# Reading a minibinder's interface with RpfC

The surface this binder covers is a short strand with helices and loops beside it, offering aromatic side chains, hydrogen-bonding groups and charges of both signs. It belongs to the sensory/regulatory protein RpfC from Planctomycetaceae, and the sequence here may be a single domain.

Target sequence: MNLAKESMSDASPQLLVADDDCAFRETVLEFLEPHFQTIAVDCAEHAIEVVSTTSIDVVLFDMHMHVMTGLDAIRWLREHQSRLPCILMTSDLSQELEAEAYGLETFSVLRKPPRAQHLIDTIHCALEL

Starting minibinder, 91 residues: MKLEIKIIAGDGYVIIQIFDEEGRFIFQRDVELDVDYDYWDYPPVEGMSEDLYEALISFMKNLRKNSFEKAVEKFKEELKEKGIEFEIEIR

Predicted structure:
């Protein structure tokens, strides 16, 4: 039934995780996968491609990725009329970074590594919008 | 104008969400309780008055200095003093 398929695709929220650190990415997925349908990529460019071709409800970006940073990816999304909730993770949190991120309508900026439950709660908050 | 404020308290962190009287999301801030420095000088966002901004900054600082319950009570008192109508939901 085509109507049922459309409804069921909306009932299963999808989280995209973009982080070029394979070990960290595996660790984060281990505690996120029991809670969310998760797709993982290793760079911002692939994340943008997935957002453009797949129904993604929340994106988690690492700030420090090669070529295109997480913040660069968020800026690209906003310039292309996406209001997709984005969560930025960084080990180098600063007032300037937070100001720039929130100026791009970033949903939340978290220190890396985040507490697991804190990250899970933040993602739930983003999905409830 | 009555703000809807949602507070989630976890182990070592607090999440603060503010919604306008129409239920529209204004912003979220995450406060880590076990850190030794303060980066809470965020620029005001659309829909946030200077009075709300000041009360919020004070609340986030108090979360690190006081028990959760006392920080929330001080926040409510400041919002009332500033004439801000609000409803707080704690999860």
């Amino acid at each position: 039934m085509n109507l049922a398929k459309e409804s069921m695709s909306d009932a299963s929220p999808q989280l995209l995780v973009a982080d070029d650190d394979c070990a960290f990415r595996e660790t984060v997925l281990e505690f996120l996968e029991p809670h969310f349908q998760t797709i993982a990529v290793d760079c911002a460019e692939h994340a943008i491609e997935v957002v453009s071709t797949t129904s993604i409800d929340v994106v988690l970006f690492d700030m420090h990725m090669h070529v295109m940073t997480g913040l660069d990816a968020i800026r690209w999304l906003r310039e292309h009329q996406s209001r997709l909730p984005c969560i930025l993770m960084t080990s180098d949190l600063s007032q300037e970074l937070e100001a720039e991120a929130y100026g791009l309508e970033t949903f939340s900026v978290l220190r890396k590594p985040p507490r697991a439950q804190h990250l899970i709660d933040t993602i739930h908050c983003a999905l409830e919008l | 104008m009555k703000l809807e404020i949602k507070i989630i308290a976890g182990d070592g962190y607090v999440i603060i969400q503010i919604f306008d009287e129409e239920g529209r999301f204004i912003f979220q801030r995450d406060v880590e309780l076990d850190v030794d420095y303060d980066y809470w000088d965020y620029p005001p966002v659309e829909g946030m008055s200077e009075d709300l901004y000041e009360a919020l900054i004070s609340f986030m600082k108090n979360l690190r200095k006081n028990s959760f319950e006392k920080a929330v009570e001080k926040f409510k008192e400041e919002l009332k003093e500033k004439g801000i109508e609000f409803e707080i939901e704690i999860r």

None of these binders has been made or tested; structures and binding effects alike are computed. Each step mutates the best design so far, called the incumbent, and is compared with it. Mutations carry forward only where stated. Target residues are marked as such, and all others are the binder's.

## The rim and the second strand

Step 1. How does R91H affect the binder compared with the incumbent?

Prediction: It probably matches the incumbent. R91, on the fourth strand, forms a salt bridge with target E128, whereas the shorter, mostly neutral histidine finds no lasting partner. The bridge appears dispensable.

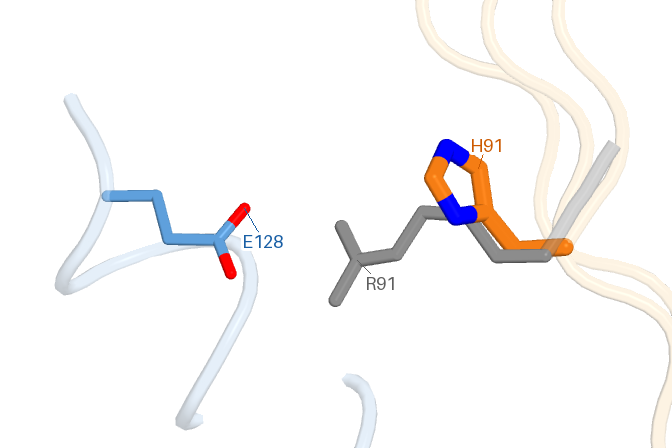
R91H beside target E128, with the old side chain gray, the new one orange and target residues blue. Here and below, any dashes link polar atoms that lie close in one sampled model; the discussion ignores those that don't recur across predictions.

Step 2. Would D41F make a stronger or a weaker candidate?

Prediction: Neither; it seems equivalent. Loop residue D41 hydrogen-bonds through its backbone to target Q95, while phenylalanine rests against target E98 instead. One modest contact may simply replace another.

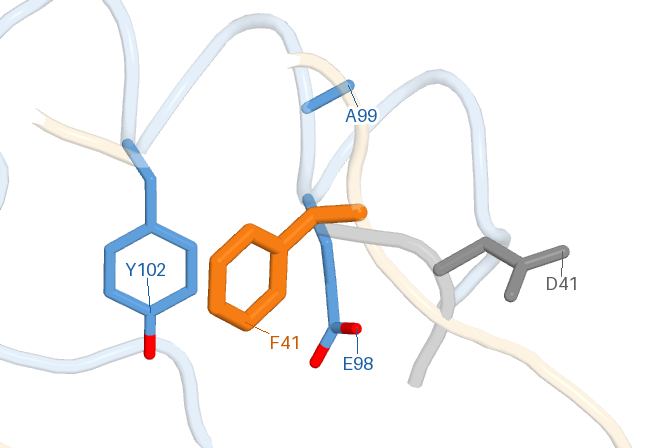
D41F near target E98, A99 and Y102, with the old binder laid onto the new pose.

Step 3. If we swap in Y13H, does the binder hold on any differently?

Prediction: Yes, it is expected to lose some hold. Y13, on the second strand, lies against target Q117, H118 and D121, hydrogen-bonding to target D121 and the backbone of target Q117. Histidine touches and hydrogen-bonds to target H118 alone, and contacts shift elsewhere. The smaller ring probably cannot span the site as tyrosine and its hydroxyl do.

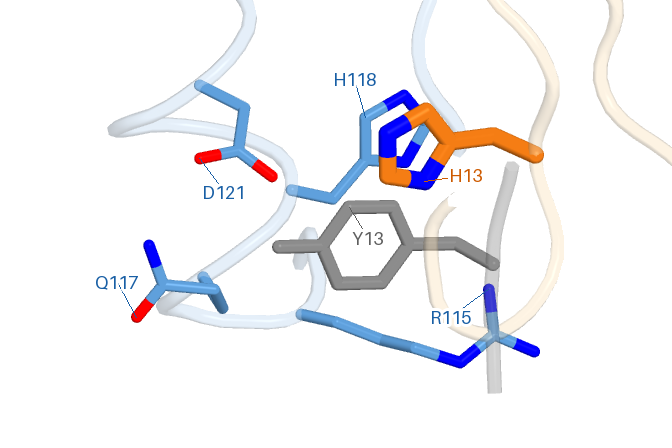
Y13H with target R115, Q117, H118 and D121.

Step 4. We need a binder at least as good as the incumbent. Does V35Y clear that bar?

Prediction: Yes, it seems to match it. Loop residue V35 only grazes target R111. Tyrosine settles against that arginine, but E32 stops doing so, and the gain and loss may cancel.

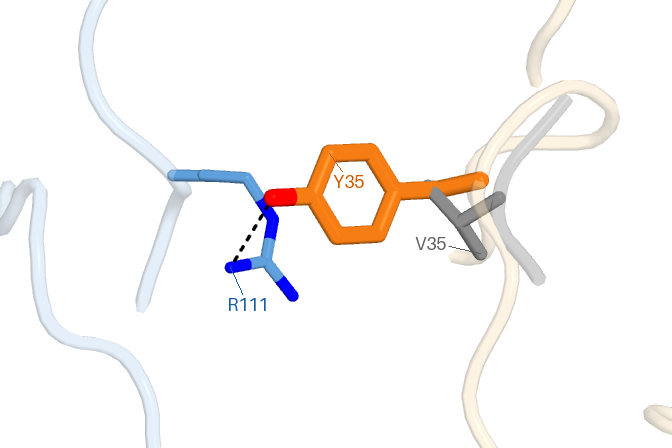
V35Y beside target R111.

Step 5. Does R91Y reduce affinity for the target?

Prediction: No, modelled affinity stays steady. Tyrosine gives up the salt bridge to target E128 and makes no stable contact in return. Two different replacements now suggest that this terminal charge contributes little.

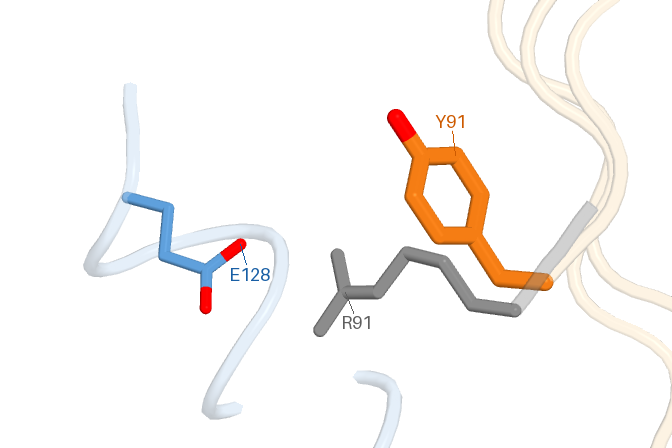
R91Y beside target E128.

Step 6. Does Y37E strengthen binding?

Prediction: No, computed binding stays about the same. Loop residue Y37 leans on target R111 and hydrogen-bonds to it; glutamate forms a salt bridge with it instead. In this design, the arginine seems to accept either partner.

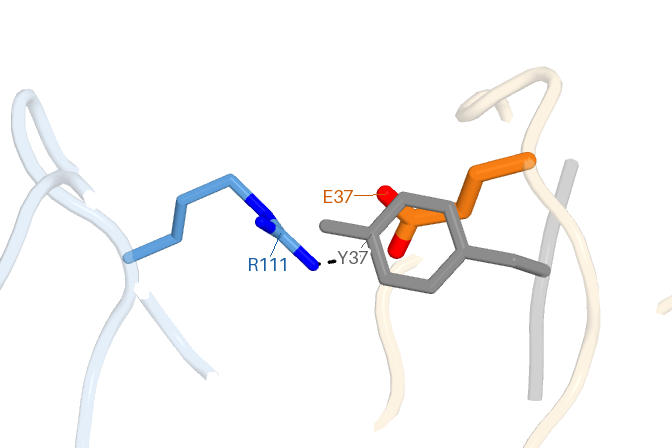
Y37E beside target R111.

## The sheet and its first turn

Step 7. How does Q28Y compare with the incumbent?

Prediction: It probably performs equally well. Q28, on the third strand, touches target F107. Tyrosine keeps that contact, reaches target C125 and hydrogen-bonds to target S108. Other contacts appear too, but I15, F25 and D30 lose packing against target H118, F107 and L110, respectively. The larger ring seems to redistribute contacts without net benefit.

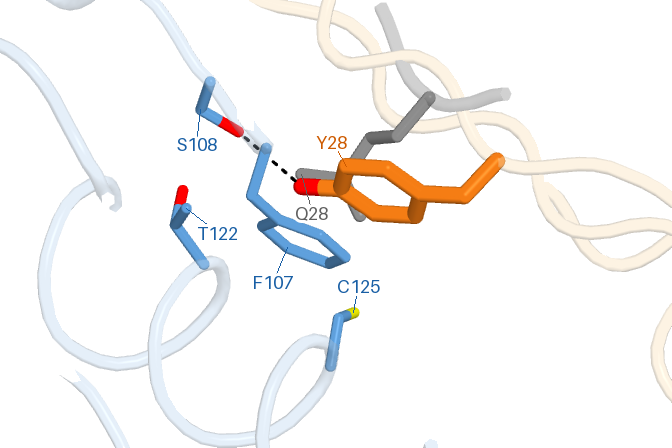
Q28Y among target F107, S108, T122 and C125.

Step 8. Would D11W+G12D be a stronger or a weaker candidate?

Prediction: Weaker, it seems. Both original loop residues just brush target R115. Tryptophan finds no steady partner, while D12 engages that arginine through packing, a backbone hydrogen bond and a salt bridge. E32 loses its packing against target R111. Losing a flexible glycine or exposing a large ring could outweigh the new contacts, but the two effects cannot be separated here.

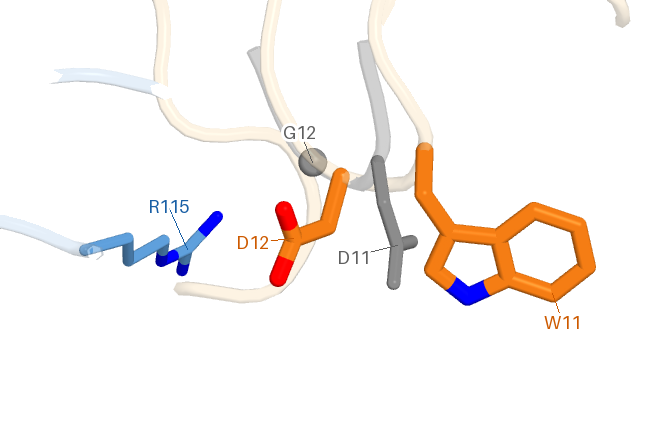
D11W+G12D beside target R115.

Step 9. If we swap in I8V+Q28N, does the binder's hold change?

Prediction: Yes, it is expected to hold on better. On the first strand, I8 only skims target D121 and C125, whereas valine sits against target D121. N28 keeps glutamine's contact with target F107 and adds a hydrogen bond to its backbone. Q17 gains a hydrogen bond to the backbone of target C125, and the D30 backbone gains one to target Y102, though some packing is lost.

Shorter side chains may let the sheet seat more closely, but neither mutation can be credited alone. Both carry forward in the new incumbent.

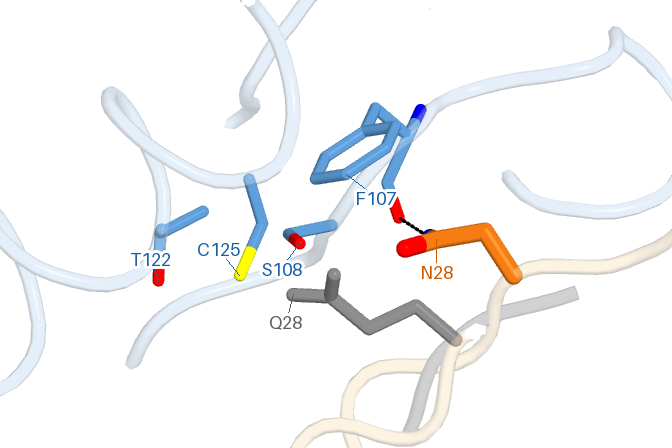
Q28N among target F107, S108, T122 and C125.

## The helix and the flanking loops

Step 10. Is R64E at least as good as the incumbent?

Prediction: No, it seems to fall far short. R64, on the first helix, forms a salt bridge with target E98, and glutamate makes no lasting contact. Reversing the charge removes an attraction and probably introduces repulsion between two acids.

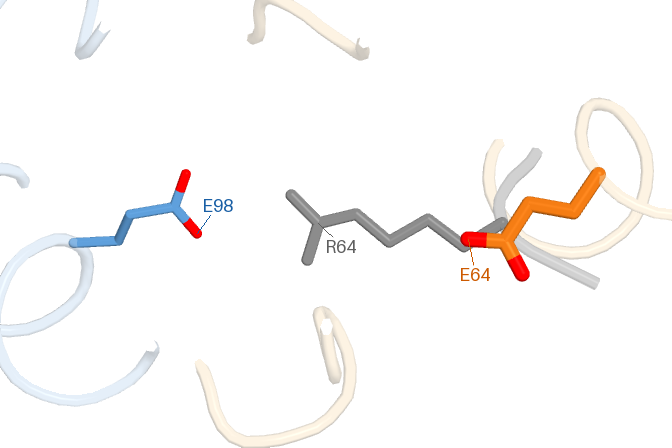
R64E beside target E98.

Step 11. Does G12E reduce affinity?

Prediction: Yes, modelled affinity decreases. Where glycine hardly meets target R115, glutamate lies against it and forms a salt bridge. However, the D11 backbone loses its hydrogen bond to that arginine, and the D30 backbone loses its bond to target Y102. Together with step 8, this suggests that glycine's backbone freedom is worth more than an added charge pair.

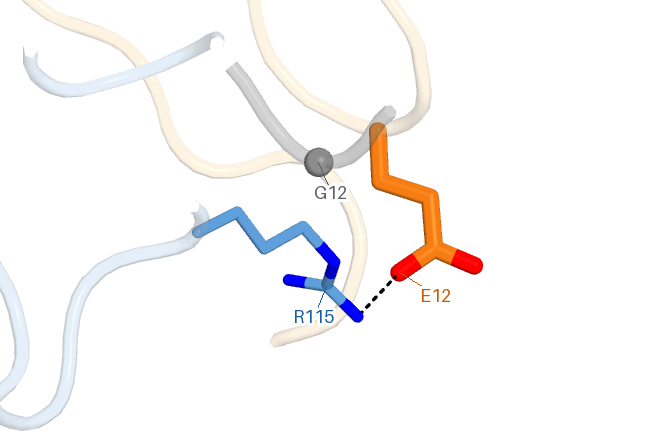
G12E beside target R115.

Step 12. Does M60Q strengthen binding?

Prediction: No, computed binding is about the same. Neither methionine nor the more polar glutamine makes a steady target contact from this position in the first helix. Indirect changes, including a new salt bridge from R29 to target E98 and rearranged contacts at D30, appear to balance.

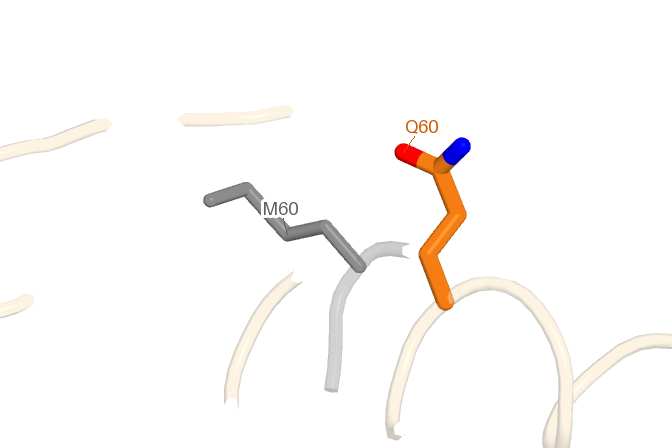
M60Q, with no target residue close enough to draw.

## The third strand and the long loop

Step 13. How does V35W+D38T compare with the incumbent?

Prediction: It probably underperforms. V35 lightly brushes target L93 and R111, and tryptophan makes fuller contact with the arginine. Further along the loop, threonine loses the hydrogen bond from the D38 backbone to target Q95. D30 and E32 also shed contacts. The loop may be displaced, though this step alone cannot say by which mutation.

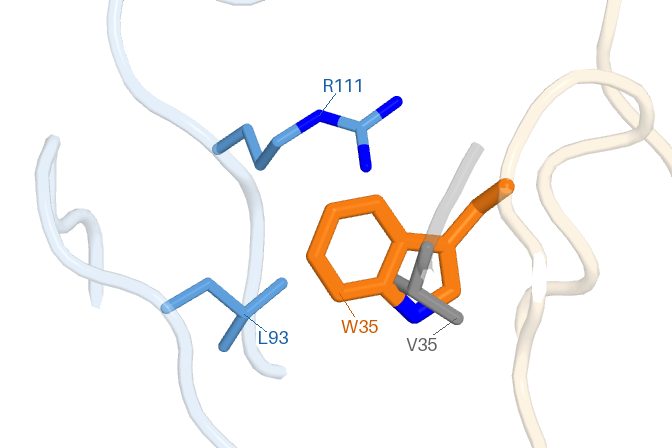
V35W with target L93 and R111.

Step 14. Would D30H be a stronger or a weaker candidate?

Prediction: Much weaker, it seems. From the third strand, the D30 side chain hydrogen-bonds to target S108, H118 and T122. Histidine keeps a bond to target H118, adds one to the backbone of target V109 and touches target L110, but loses the bonds to both hydroxyl-bearing residues. E32 also loses its salt bridge to target R115. A compact carboxylate probably suits this cluster of donors far better than a ring does.

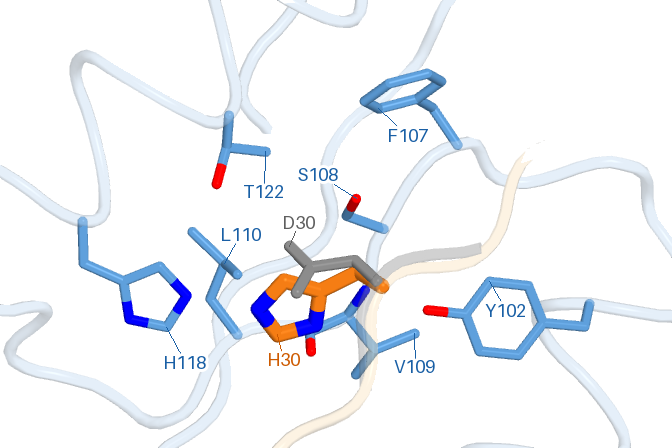
D30H among target Y102, S108, V109, L110, H118 and T122.

Step 15. If we swap in Y13R+Y37F, does the binder hold on any differently?

Prediction: Yes, it is expected to lose much of its hold. In the incumbent, Y13 lies against target H118 and D121 and hydrogen-bonds to the latter. Y37 now rests on target S94, Q95 and E98, with a hydrogen bond to that glutamate. The variant cannot be placed reliably on the target, so its contacts are unknown. Both tyrosine hydroxyls are gone, but either mutation, or the pair, could be responsible.

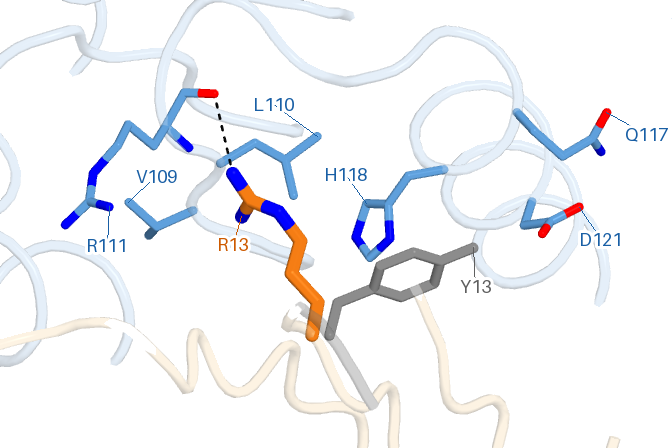
Y13R with target V109, L110, R111, Q117, H118 and D121.

Step 16. Does D38T alone clear the bar set by the incumbent?

Prediction: No, it seems to fall short. Position 38 again loses its backbone hydrogen bond to target Q95, and a new one from Y39 does not appear to compensate. Threonine branches close to the backbone and may reshape the loop. This mutation could account for step 13 without any harm from V35W.

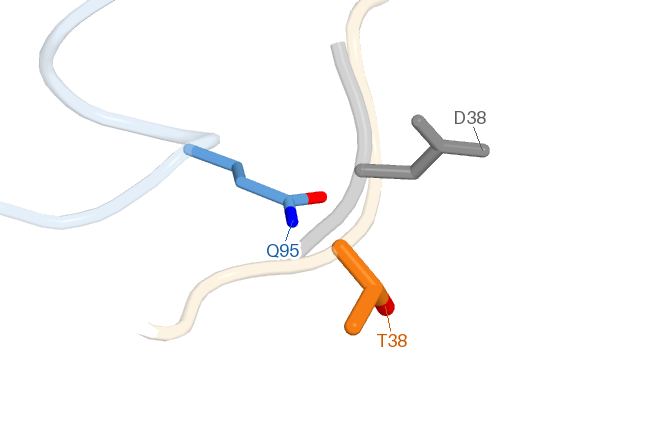
D38T beside target Q95.

Step 17. Does Y37H reduce affinity?

Prediction: Yes, modelled affinity drops. Histidine retains neither tyrosine's packing on target S94, Q95 and E98 nor its hydrogen bond, probably because it lacks the reach. The neutral result of Y37E belongs to the starting design, where this position faces target R111, so tolerance may depend on how the loop sits.

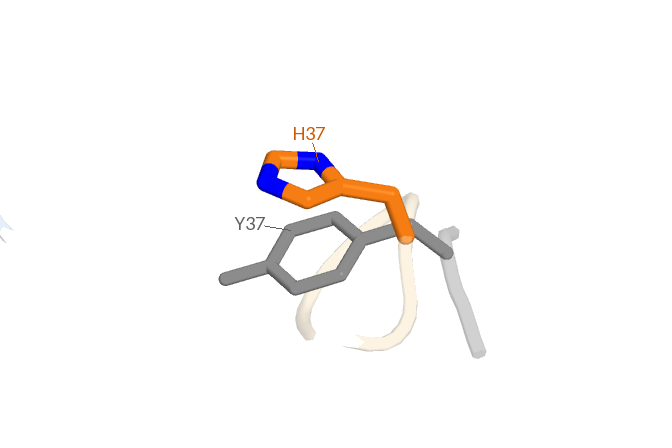
Y37H, with the old binder laid onto the new pose and no target residue close enough to draw.

## Aromatic positions in strand and loop

Step 18. Does F19Y strengthen binding?

Prediction: No, computed binding gets weaker. F19, on the second strand, has no stable target contact, and tyrosine only grazes target E128. Elsewhere, D38 loses its bond to target Q95 and Y42 loses contact with target E98. The added hydroxyl may disturb the binder's own packing, but the local contacts do not explain the result.

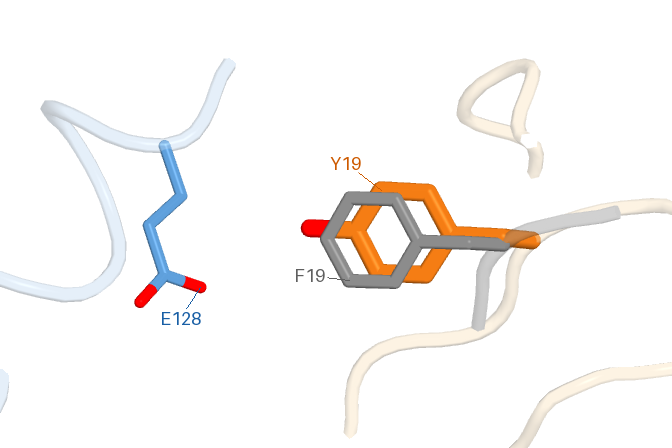
F19Y near target E128.

Step 19. How does Y42I affect the binder compared with the incumbent?

Prediction: It probably outperforms the incumbent. Loop residue Y42 lies against target E98, A99 and Y102 and hydrogen-bonds to the glutamate. Isoleucine has no lasting target contact, and the D38 bond to target Q95 also disappears. These losses do not explain the gain; a smaller, nonpolar residue might let the loop settle more comfortably. Y42I carries forward.

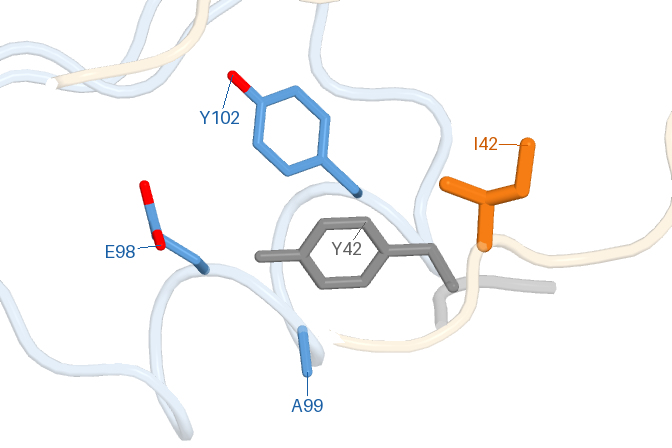
Y42I near target E98, A99 and Y102.

## The whole interface

The best design overall is I8V+Q28N+Y42I. It is predicted to be far better than the starting binder, and its interface is modelled with confidence.

Final sequence: MKLEIKIVAGDGYVIIQIFDEEGRFIFNRDVELDVDYDYWDIPPVEGMSEDLYEALISFMKNLRKNSFEKAVEKFKEELKEKGIEFEIEIR

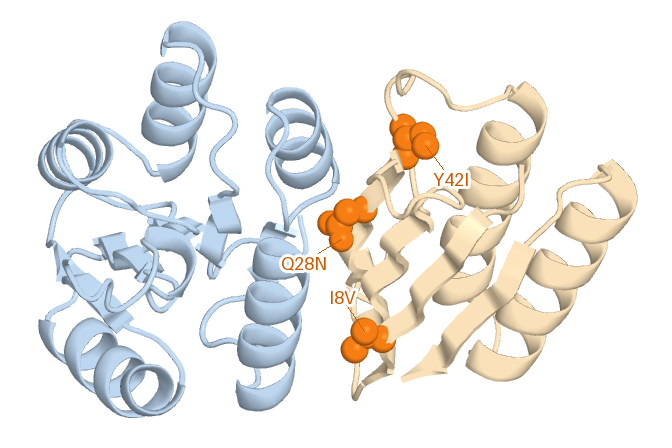
The final complex, with the target pale blue, the binder pale orange and the side chains changed by I8V+Q28N+Y42I as orange spheres.

At the center, the predictions favor a small acid at binder position 30, hydrogen-bonded to target S108, H118 and T122, and tyrosine at 13, against target H118 and D121. Nearby, they favor valine at 8 and asparagine at 28 as a pair, meeting target D121 and F107. I15 and Q17 cover target C125, though neither is varied here.

Along the helix bearing target Q95 and E98, they favor a positive charge at binder position 64, tyrosine at 37 and aspartate over threonine at 38. W40 also lies against this helix, while position 42 does better as isoleucine despite giving up its target contacts. Position 91 and, on thinner evidence, positions 35, 41 and 60 appear tolerant in the designs where they are varied alone.

The predictions disfavor histidine at binder positions 13, 30 and 37, an acid at 64 or in place of G12, and a hydroxyl added to F19. They also caution against choosing a side chain merely because it adds a contact, since preserving the central hydrogen bonds and the shape of the loops appears to matter more.